The target is the acyl carrier protein of Campylobacter, with the sequence: MNKQEFQALLKKAGINKKELSEISGIPYPTVNAWGSRTPYPPYIDFLLKNYIKSKIYEDIKDRILEIEKISK

The starting antibody Fv, numbered sequentially along each chain, is: VH: QVQLQQPGAELVKPGASVKLSCKASGYFFIFFAINWVKQRPGQGLEWIGNINVFLGITNYNERFKSKATLTVDTSSSTAYMQLSSLTSDDSAVYYCARTYGFVLARVYWGQGTLVTVSA VL: EIVMTQAAPSVPVTPGESVSISCRSSKSLEEDDGRDYLYWFLQRPGQSPQLLIYRGSRRASGVPDRFSGSGSGTAFTLRISRVEAEDVGVYYCLQLYESLFTFGAGTKLELK

All structures and binding outcomes here are predictions, with no measurements behind them.

Round 1 makes the change VL R35H, and the modelled interface deteriorates. The CDR-L1 arginine packs against target E19 and forms salt bridges with E19 and E22. Histidine is shorter and mostly uncharged, so it is probably a poor partner for these acids, although the variant cannot be placed reliably enough to tell. The starting design is kept.

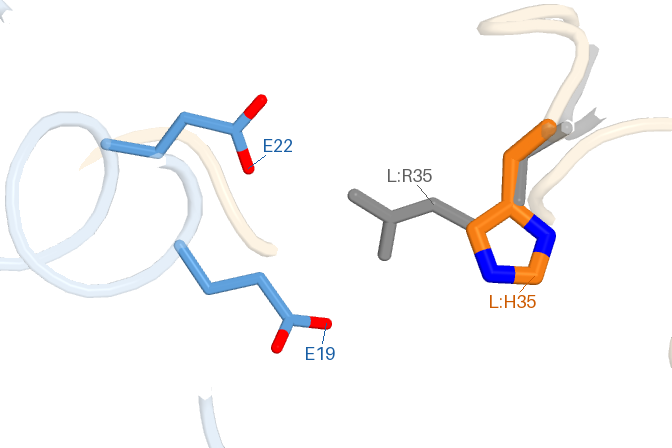
VL R35H beside target E19 and E22, with the old side chain in gray, the new one in orange and target residues in blue. Throughout, dashed lines are the polar contacts of just the one model drawn; some don't hold up in repeat predictions, and the text doesn't count them.

In round 2, VH L55W/Y100R/F102N makes the modelled interaction much weaker. In the starting design, VH L55 of CDR-H2 rests on target I26 and Y43. In CDR-H3, VH Y100 packs on target Y51 and hydrogen-bonds to E58, while VH F102 lies against target E22 and forms a backbone hydrogen bond with it. The variant's pose is uncertain, and no single change can be blamed.

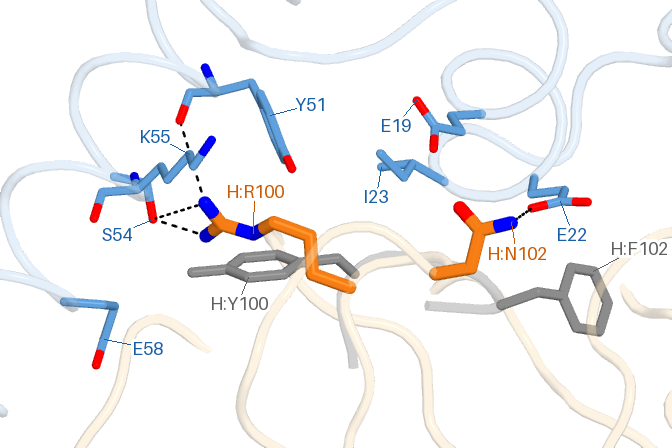
VH Y100R and F102N with target E19, E22, I23, Y51, S54, K55 and E58.

Round 3 tries VH F31I, which improves the modelled interface. The CDR-H1 phenylalanine touches target F46 and N50, and the isoleucine keeps the contact with N50. Elsewhere, VH Y100 gains a hydrogen bond to target S54 and packing against K55. The smaller side chain may let the neighboring loops settle better along this target helix. The variant becomes the best design so far.

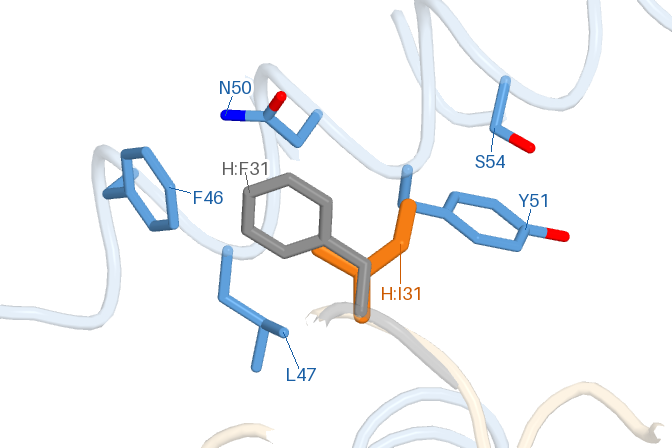
VH F31I with target F46, L47, N50, Y51 and S54.

With VH F32G/F54R/Y100S in round 4, the modelled interface deteriorates sharply. VH F32 only grazes the target, but VH F54 in CDR-H2 packs on target Y43 and F46, and VH Y100 spans Y51, S54, K55 and E58. Removing these rings and placing a charge against an aromatic patch plausibly costs much of the packing, though no dependable pose shows it.

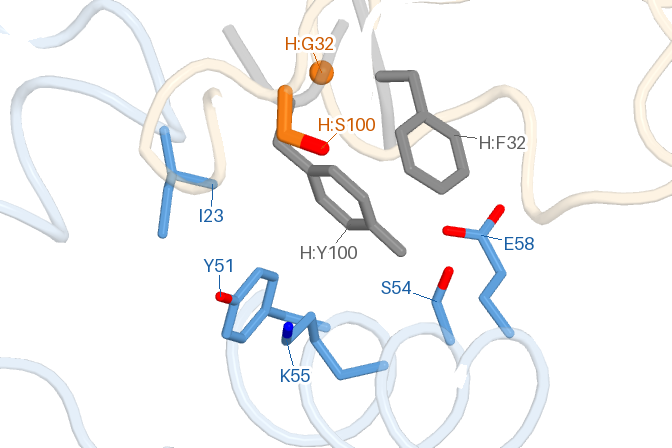
VH Y100S and F32G, overlaid on the earlier design's pose, with target I23, Y51, S54, K55 and E58.

Round 5 introduces VH N52F/Y100F/V103I, and the modelled interaction gets much stronger. VH N52 in CDR-H2, by now only brushing target I23, S24 and G25, gives way to a ring that packs on them. VH F100 stays against target Y51 and S54 but lacks the tyrosine's hydrogen bonds. In CDR-H3, VH I103 extends the valine's contact with target I23 to E19 and E22. VH F28, F32 and R106 also gain packing on target N50, S54 and D59, respectively. Broader nonpolar contact seems to outweigh the lost hydrogen bonds, but the share of each change is unknown. All three join VH F31I in the best design so far.

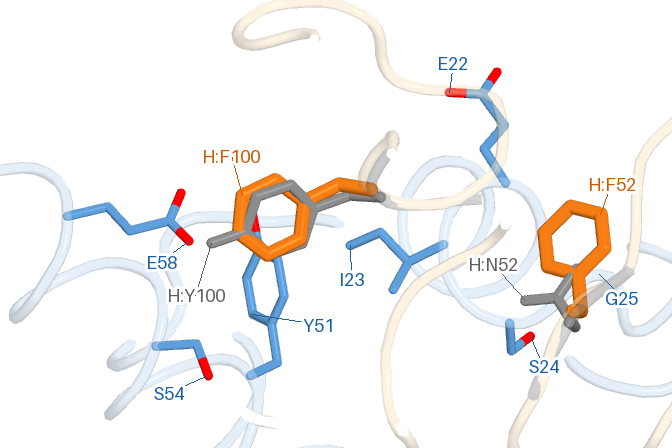
VH Y100F and N52F with target E22, I23, S24, G25, Y51, S54 and E58.

In round 6, VH L55N weakens the modelled interaction. The leucine's packing on target I26 and Y43 is exchanged for a hydrogen bond from the asparagine to the backbone of target S24. The polar bond apparently does not repay the loss of cover over these hydrophobic side chains.

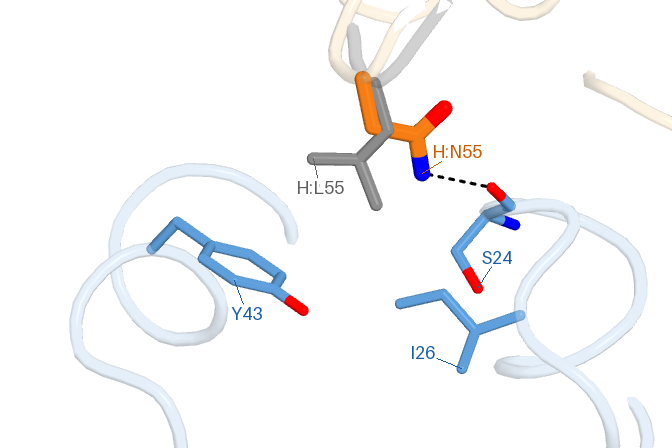
VH L55N with target S24, I26 and Y43.

Round 7 combines VH F32H/R106E with VL R35N, and the modelled interface is far poorer. Beforehand, VH F32 packs on target S54, VH R106 of CDR-H3 forms salt bridges with target D59 and D62, and VL R35 pairs with target E19. Reversing one positive charge and removing another should be unfavorable against these acidic patches. That remains an inference, since the variant has no well-defined pose.

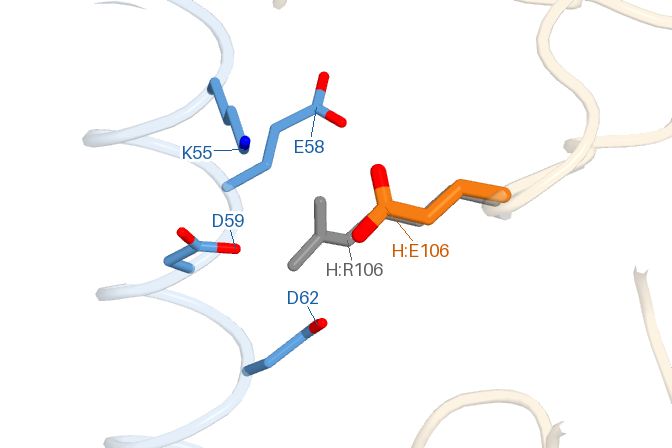
VH R106E, overlaid on the earlier design's pose, with target K55, E58, D59 and D62.

VH A33F, in round 8, makes the modelled interaction much weaker. This CDR-H1 alanine has no steady contact with the target, and the variant cannot be positioned with confidence, so contacts do not explain the result. A large ring here may crowd the surrounding binder loops.

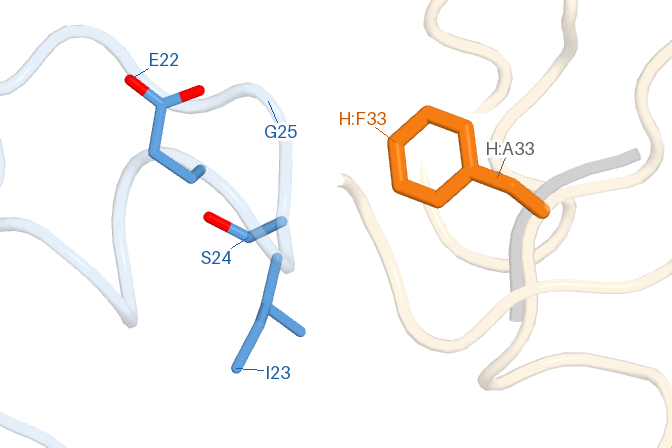
VH A33F with target E22, I23, S24 and G25.

Round 9 tests VH F28L/F32S/Y108K, and the modelled interface deteriorates markedly. In CDR-H1, VH L28 keeps the phenylalanine's contact with target N50 but not with F46, and VH S32 no longer packs on target S54. VH K108 in CDR-H3 finds no stable partner, although the tyrosine it replaces lay near target E58 and D62. VH I103 also loses target E19. Thinner packing along the helix is a likely contributor.

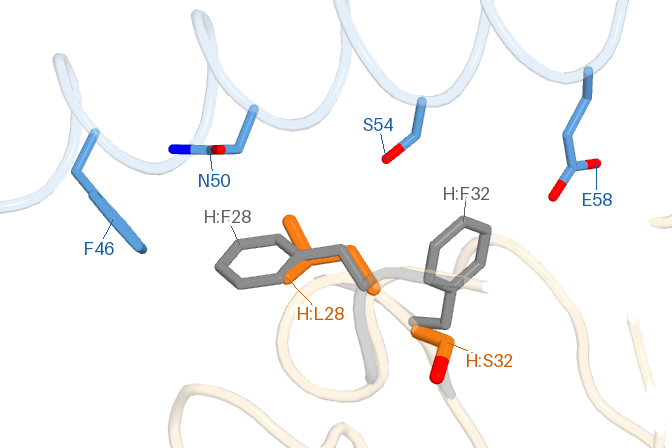
VH F28L and F32S with target F46, N50, S54 and E58.

For round 10, VH G101N/F102N with VL S61Q gives a weaker modelled interaction. VH N101 adds a hydrogen bond to target Y51, and VH N102 packs on target E19 while its backbone still bonds to E22. In CDR-L2, VL Q61 loses the serine's hydrogen bond to target D62. The interface also rearranges: VH F32 and L104 move onto target Y51, while VH F100 leaves Y51 and S54 and VH I103 leaves E22. The new contacts appear not to make up for those displaced.

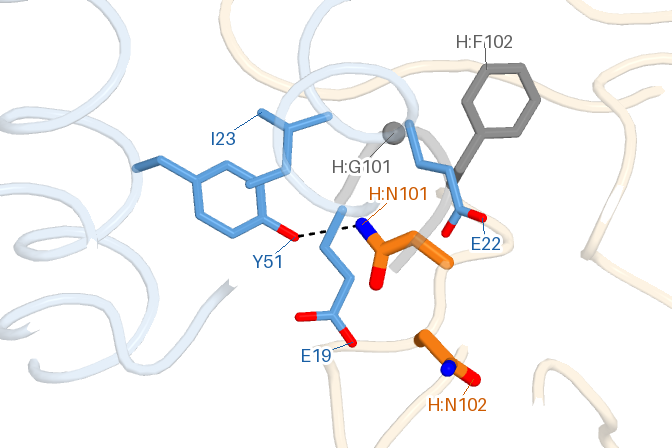
VH F102N and G101N, with the earlier binder overlaid on the new pose, beside target E19, E22, I23 and Y51.

Round 11 changes VL R55F, and the modelled interaction gets far weaker. The CDR-L2 arginine forms a salt bridge with target E19, whereas the phenylalanine makes no lasting contact. VH I103 loses target E22 and VL S61 loses its bond to target D62, though VL E31 gains packing on target K18. This isolated change suggests that the charge pair helps hold the wider interface in place.

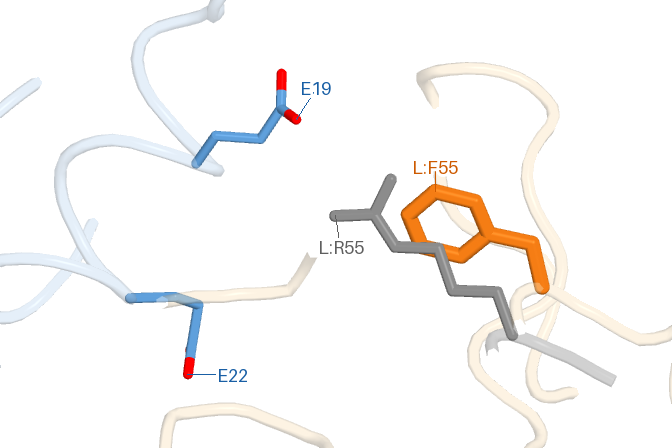
VL R55F with target E19 and E22.

In round 12, the modelled interface deteriorates severely with VH R98I/I103V and VL D33N. The salt bridge from VH R98 in CDR-H3 to target E58 disappears, and VH V103 retains target E19 but not E22 or I23. VL position 33 has no steady contact in either form. VH R106 picks up target E58, but CDR-H1 shifts, with VH F28, I31 and F32 losing target N50, L47 and S54, respectively. The lost charge and the reduced packing may both contribute.

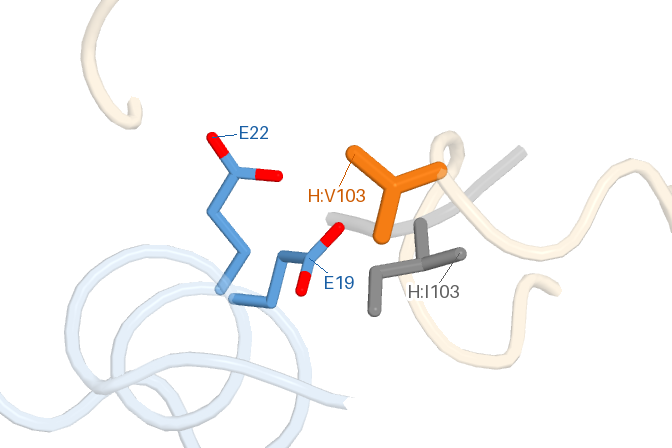
VH I103V, with the earlier binder overlaid on the new pose, beside target E19 and E22.

Round 13 brings VH F32V/F102H/Y108G and a weaker modelled interaction. None of the new residues holds a steady contact, so the packing of VH F32 on target S54 is gone, as are the packing and backbone bond of VH F102 with target E22. VH F28 moves from target N50 to K53, S54 and Y57, which suggests that the binder slides along the helix.

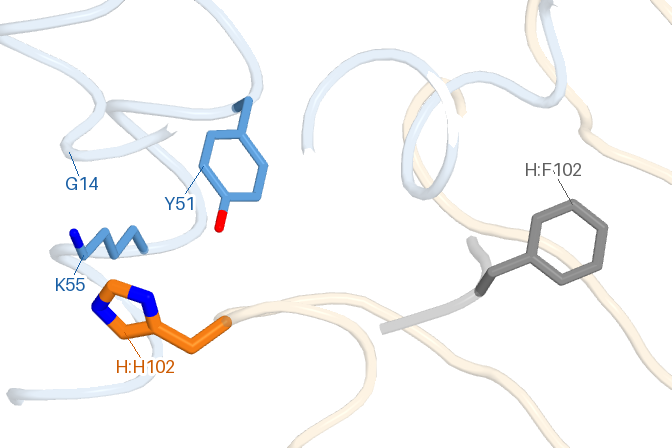
VH F102H, with the earlier binder overlaid on the new pose, beside target G14, Y51 and K55.

With VH L55I in round 14, the modelled interface deteriorates. Isoleucine still packs on target I26 but misses Y43, and nearby VH I57 loses target G25 and I26. Since the two side chains are equally large and both nonpolar, shape seems to matter here, with branching close to the backbone fitting less well.

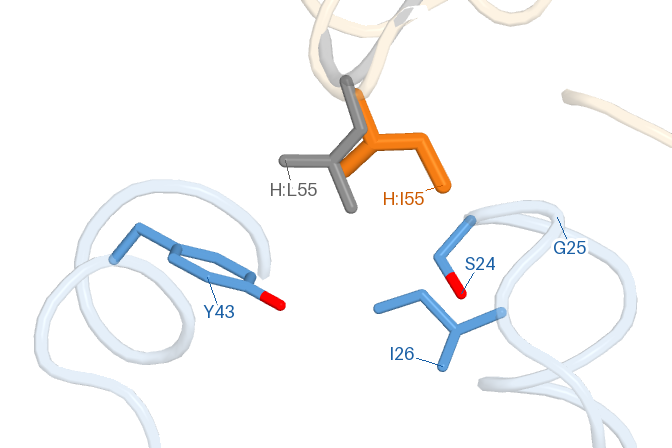
VH L55I with target S24, G25, I26 and Y43.

Round 15 pairs VH L55M/G101F with VL D32W, and the modelled interaction weakens greatly. The changes replace the leucine on target I26 and Y43, put a ring where glycine skims target E22 and I23, and enlarge a CDR-L1 residue with no steady contact. Crowding is possible, but the pose is too uncertain to identify a cause.

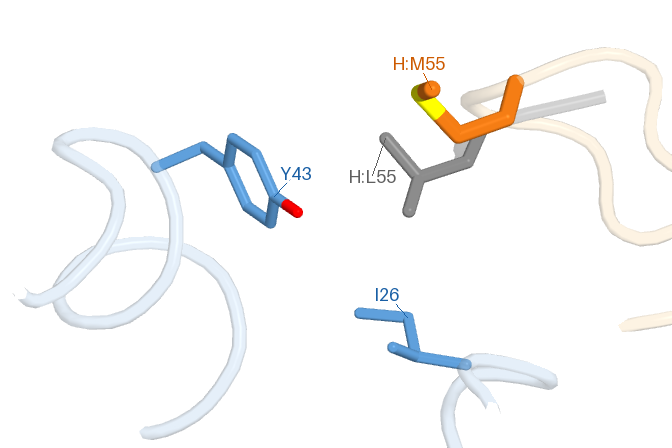
VH L55M, overlaid on the earlier design's pose, with target I26 and Y43.

In round 16, VL Y37L leaves the modelled interaction weaker. The CDR-L1 tyrosine packs on target E22 and hydrogen-bonds to it, while the shorter leucine, lacking a hydroxyl, does neither. VH I103 and VL R35 also lose their packing and salt bridge, respectively, with target E19. The tyrosine therefore seems to steady the contacts around both glutamates.

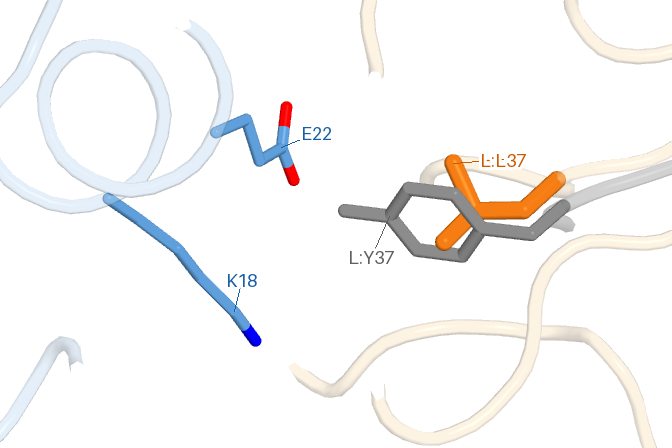
VL Y37L with target K18 and E22.

Round 17 applies VH L55R/F102D with VL D33E, and the modelled interface deteriorates strongly. VL D33 has no steady contact to lose, but the VH changes put a charge where leucine covers target I26 and Y43, and an acid where phenylalanine meets target E22. Either could be unfavorable, and without a reliable pose their effects remain conjecture.

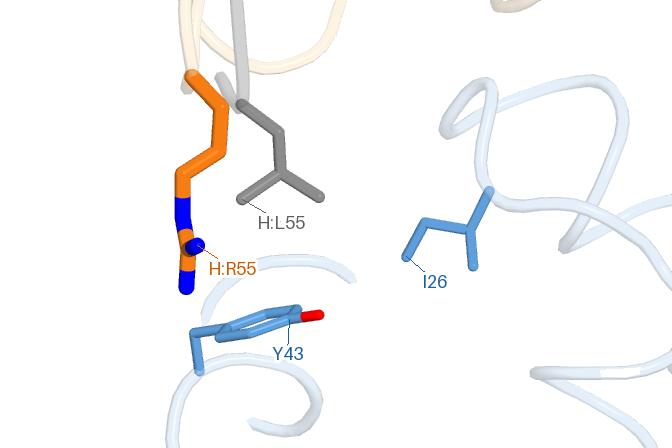
VH L55R, overlaid on the earlier design's pose, with target I26 and Y43.

VH Y27F/L55F/G101F, in round 18, makes the modelled interaction far weaker. VH Y27 in CDR-H1 only grazes target E58, VH L55 packs on target I26 and Y43, and VH G101 sits close to target E22 and I23. The added rings may be too bulky, but the variant has no trustworthy pose and the changes cannot be separated.

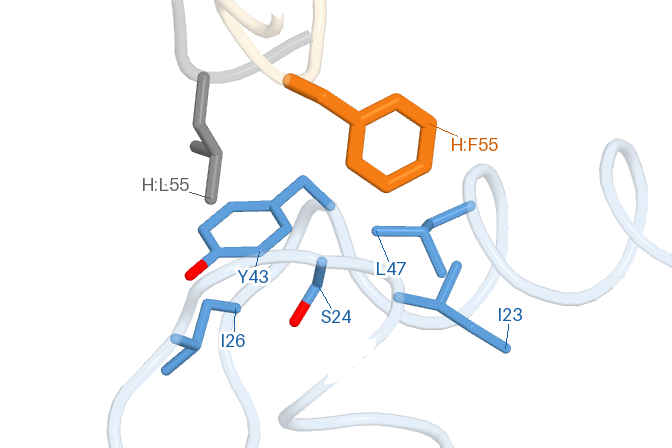
VH L55F with target I23, S24, I26, Y43 and L47.

The best design overall comes from round 5 and carries VH F31I/N52F/Y100F/V103I. Its modelled interaction is much stronger than that of the starting design, and its interface is predicted with moderate confidence. Its sequence is: VH: QVQLQQPGAELVKPGASVKLSCKASGYFFIIFAINWVKQRPGQGLEWIGNIFVFLGITNYNERFKSKATLTVDTSSSTAYMQLSSLTSDDSAVYYCARTFGFILARVYWGQGTLVTVSA VL: EIVMTQAAPSVPVTPGESVSISCRSSKSLEEDDGRDYLYWFLQRPGQSPQLLIYRGSRRASGVPDRFSGSGSGTAFTLRISRVEAEDVGVYYCLQLYESLFTFGAGTKLELK

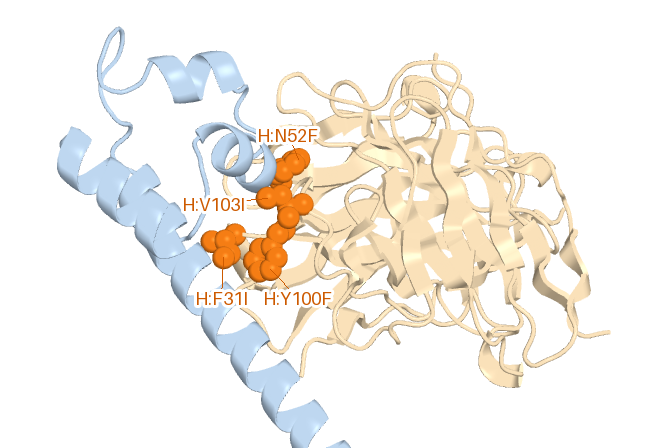
The whole final complex, with the target in pale blue, the binder in pale orange and side chains that differ from the start as orange spheres.

The predictions favor a binder that covers this target's nonpolar surface with well-fitted side chains and meets its acidic patches with arginines. VH F52, F54, L55 and I57 cover target I23 to I26 and Y43, F46 and L47, with leucine preferred at VH 55 over both asparagine and isoleucine. VH F28, I31, F32 and F100 follow the helix from target F46 to S54, and isoleucine does better than phenylalanine at VH 31. VH F102 and I103 pack around target E19, E22 and I23. The support for VH F52, F100 and I103 is joint rather than individual.

Among the polar contacts, single changes favor arginines at VL 35 and 55, facing target E19, and tyrosine at VL 37, bonded to target E22. VH R98 and R106 pair with target E58, D59 and D62, though they are changed only in combinations. VL E31 with target K18 and VL S61 with target D62 complete the polar network. The predictions argue against removing these arginines, trading the packing at VH 55 for a hydrogen bond, or placing a large ring at VH 33. More tentatively, they favor keeping glycine at VH 101 and the aromatic rings at VH 32 and 102.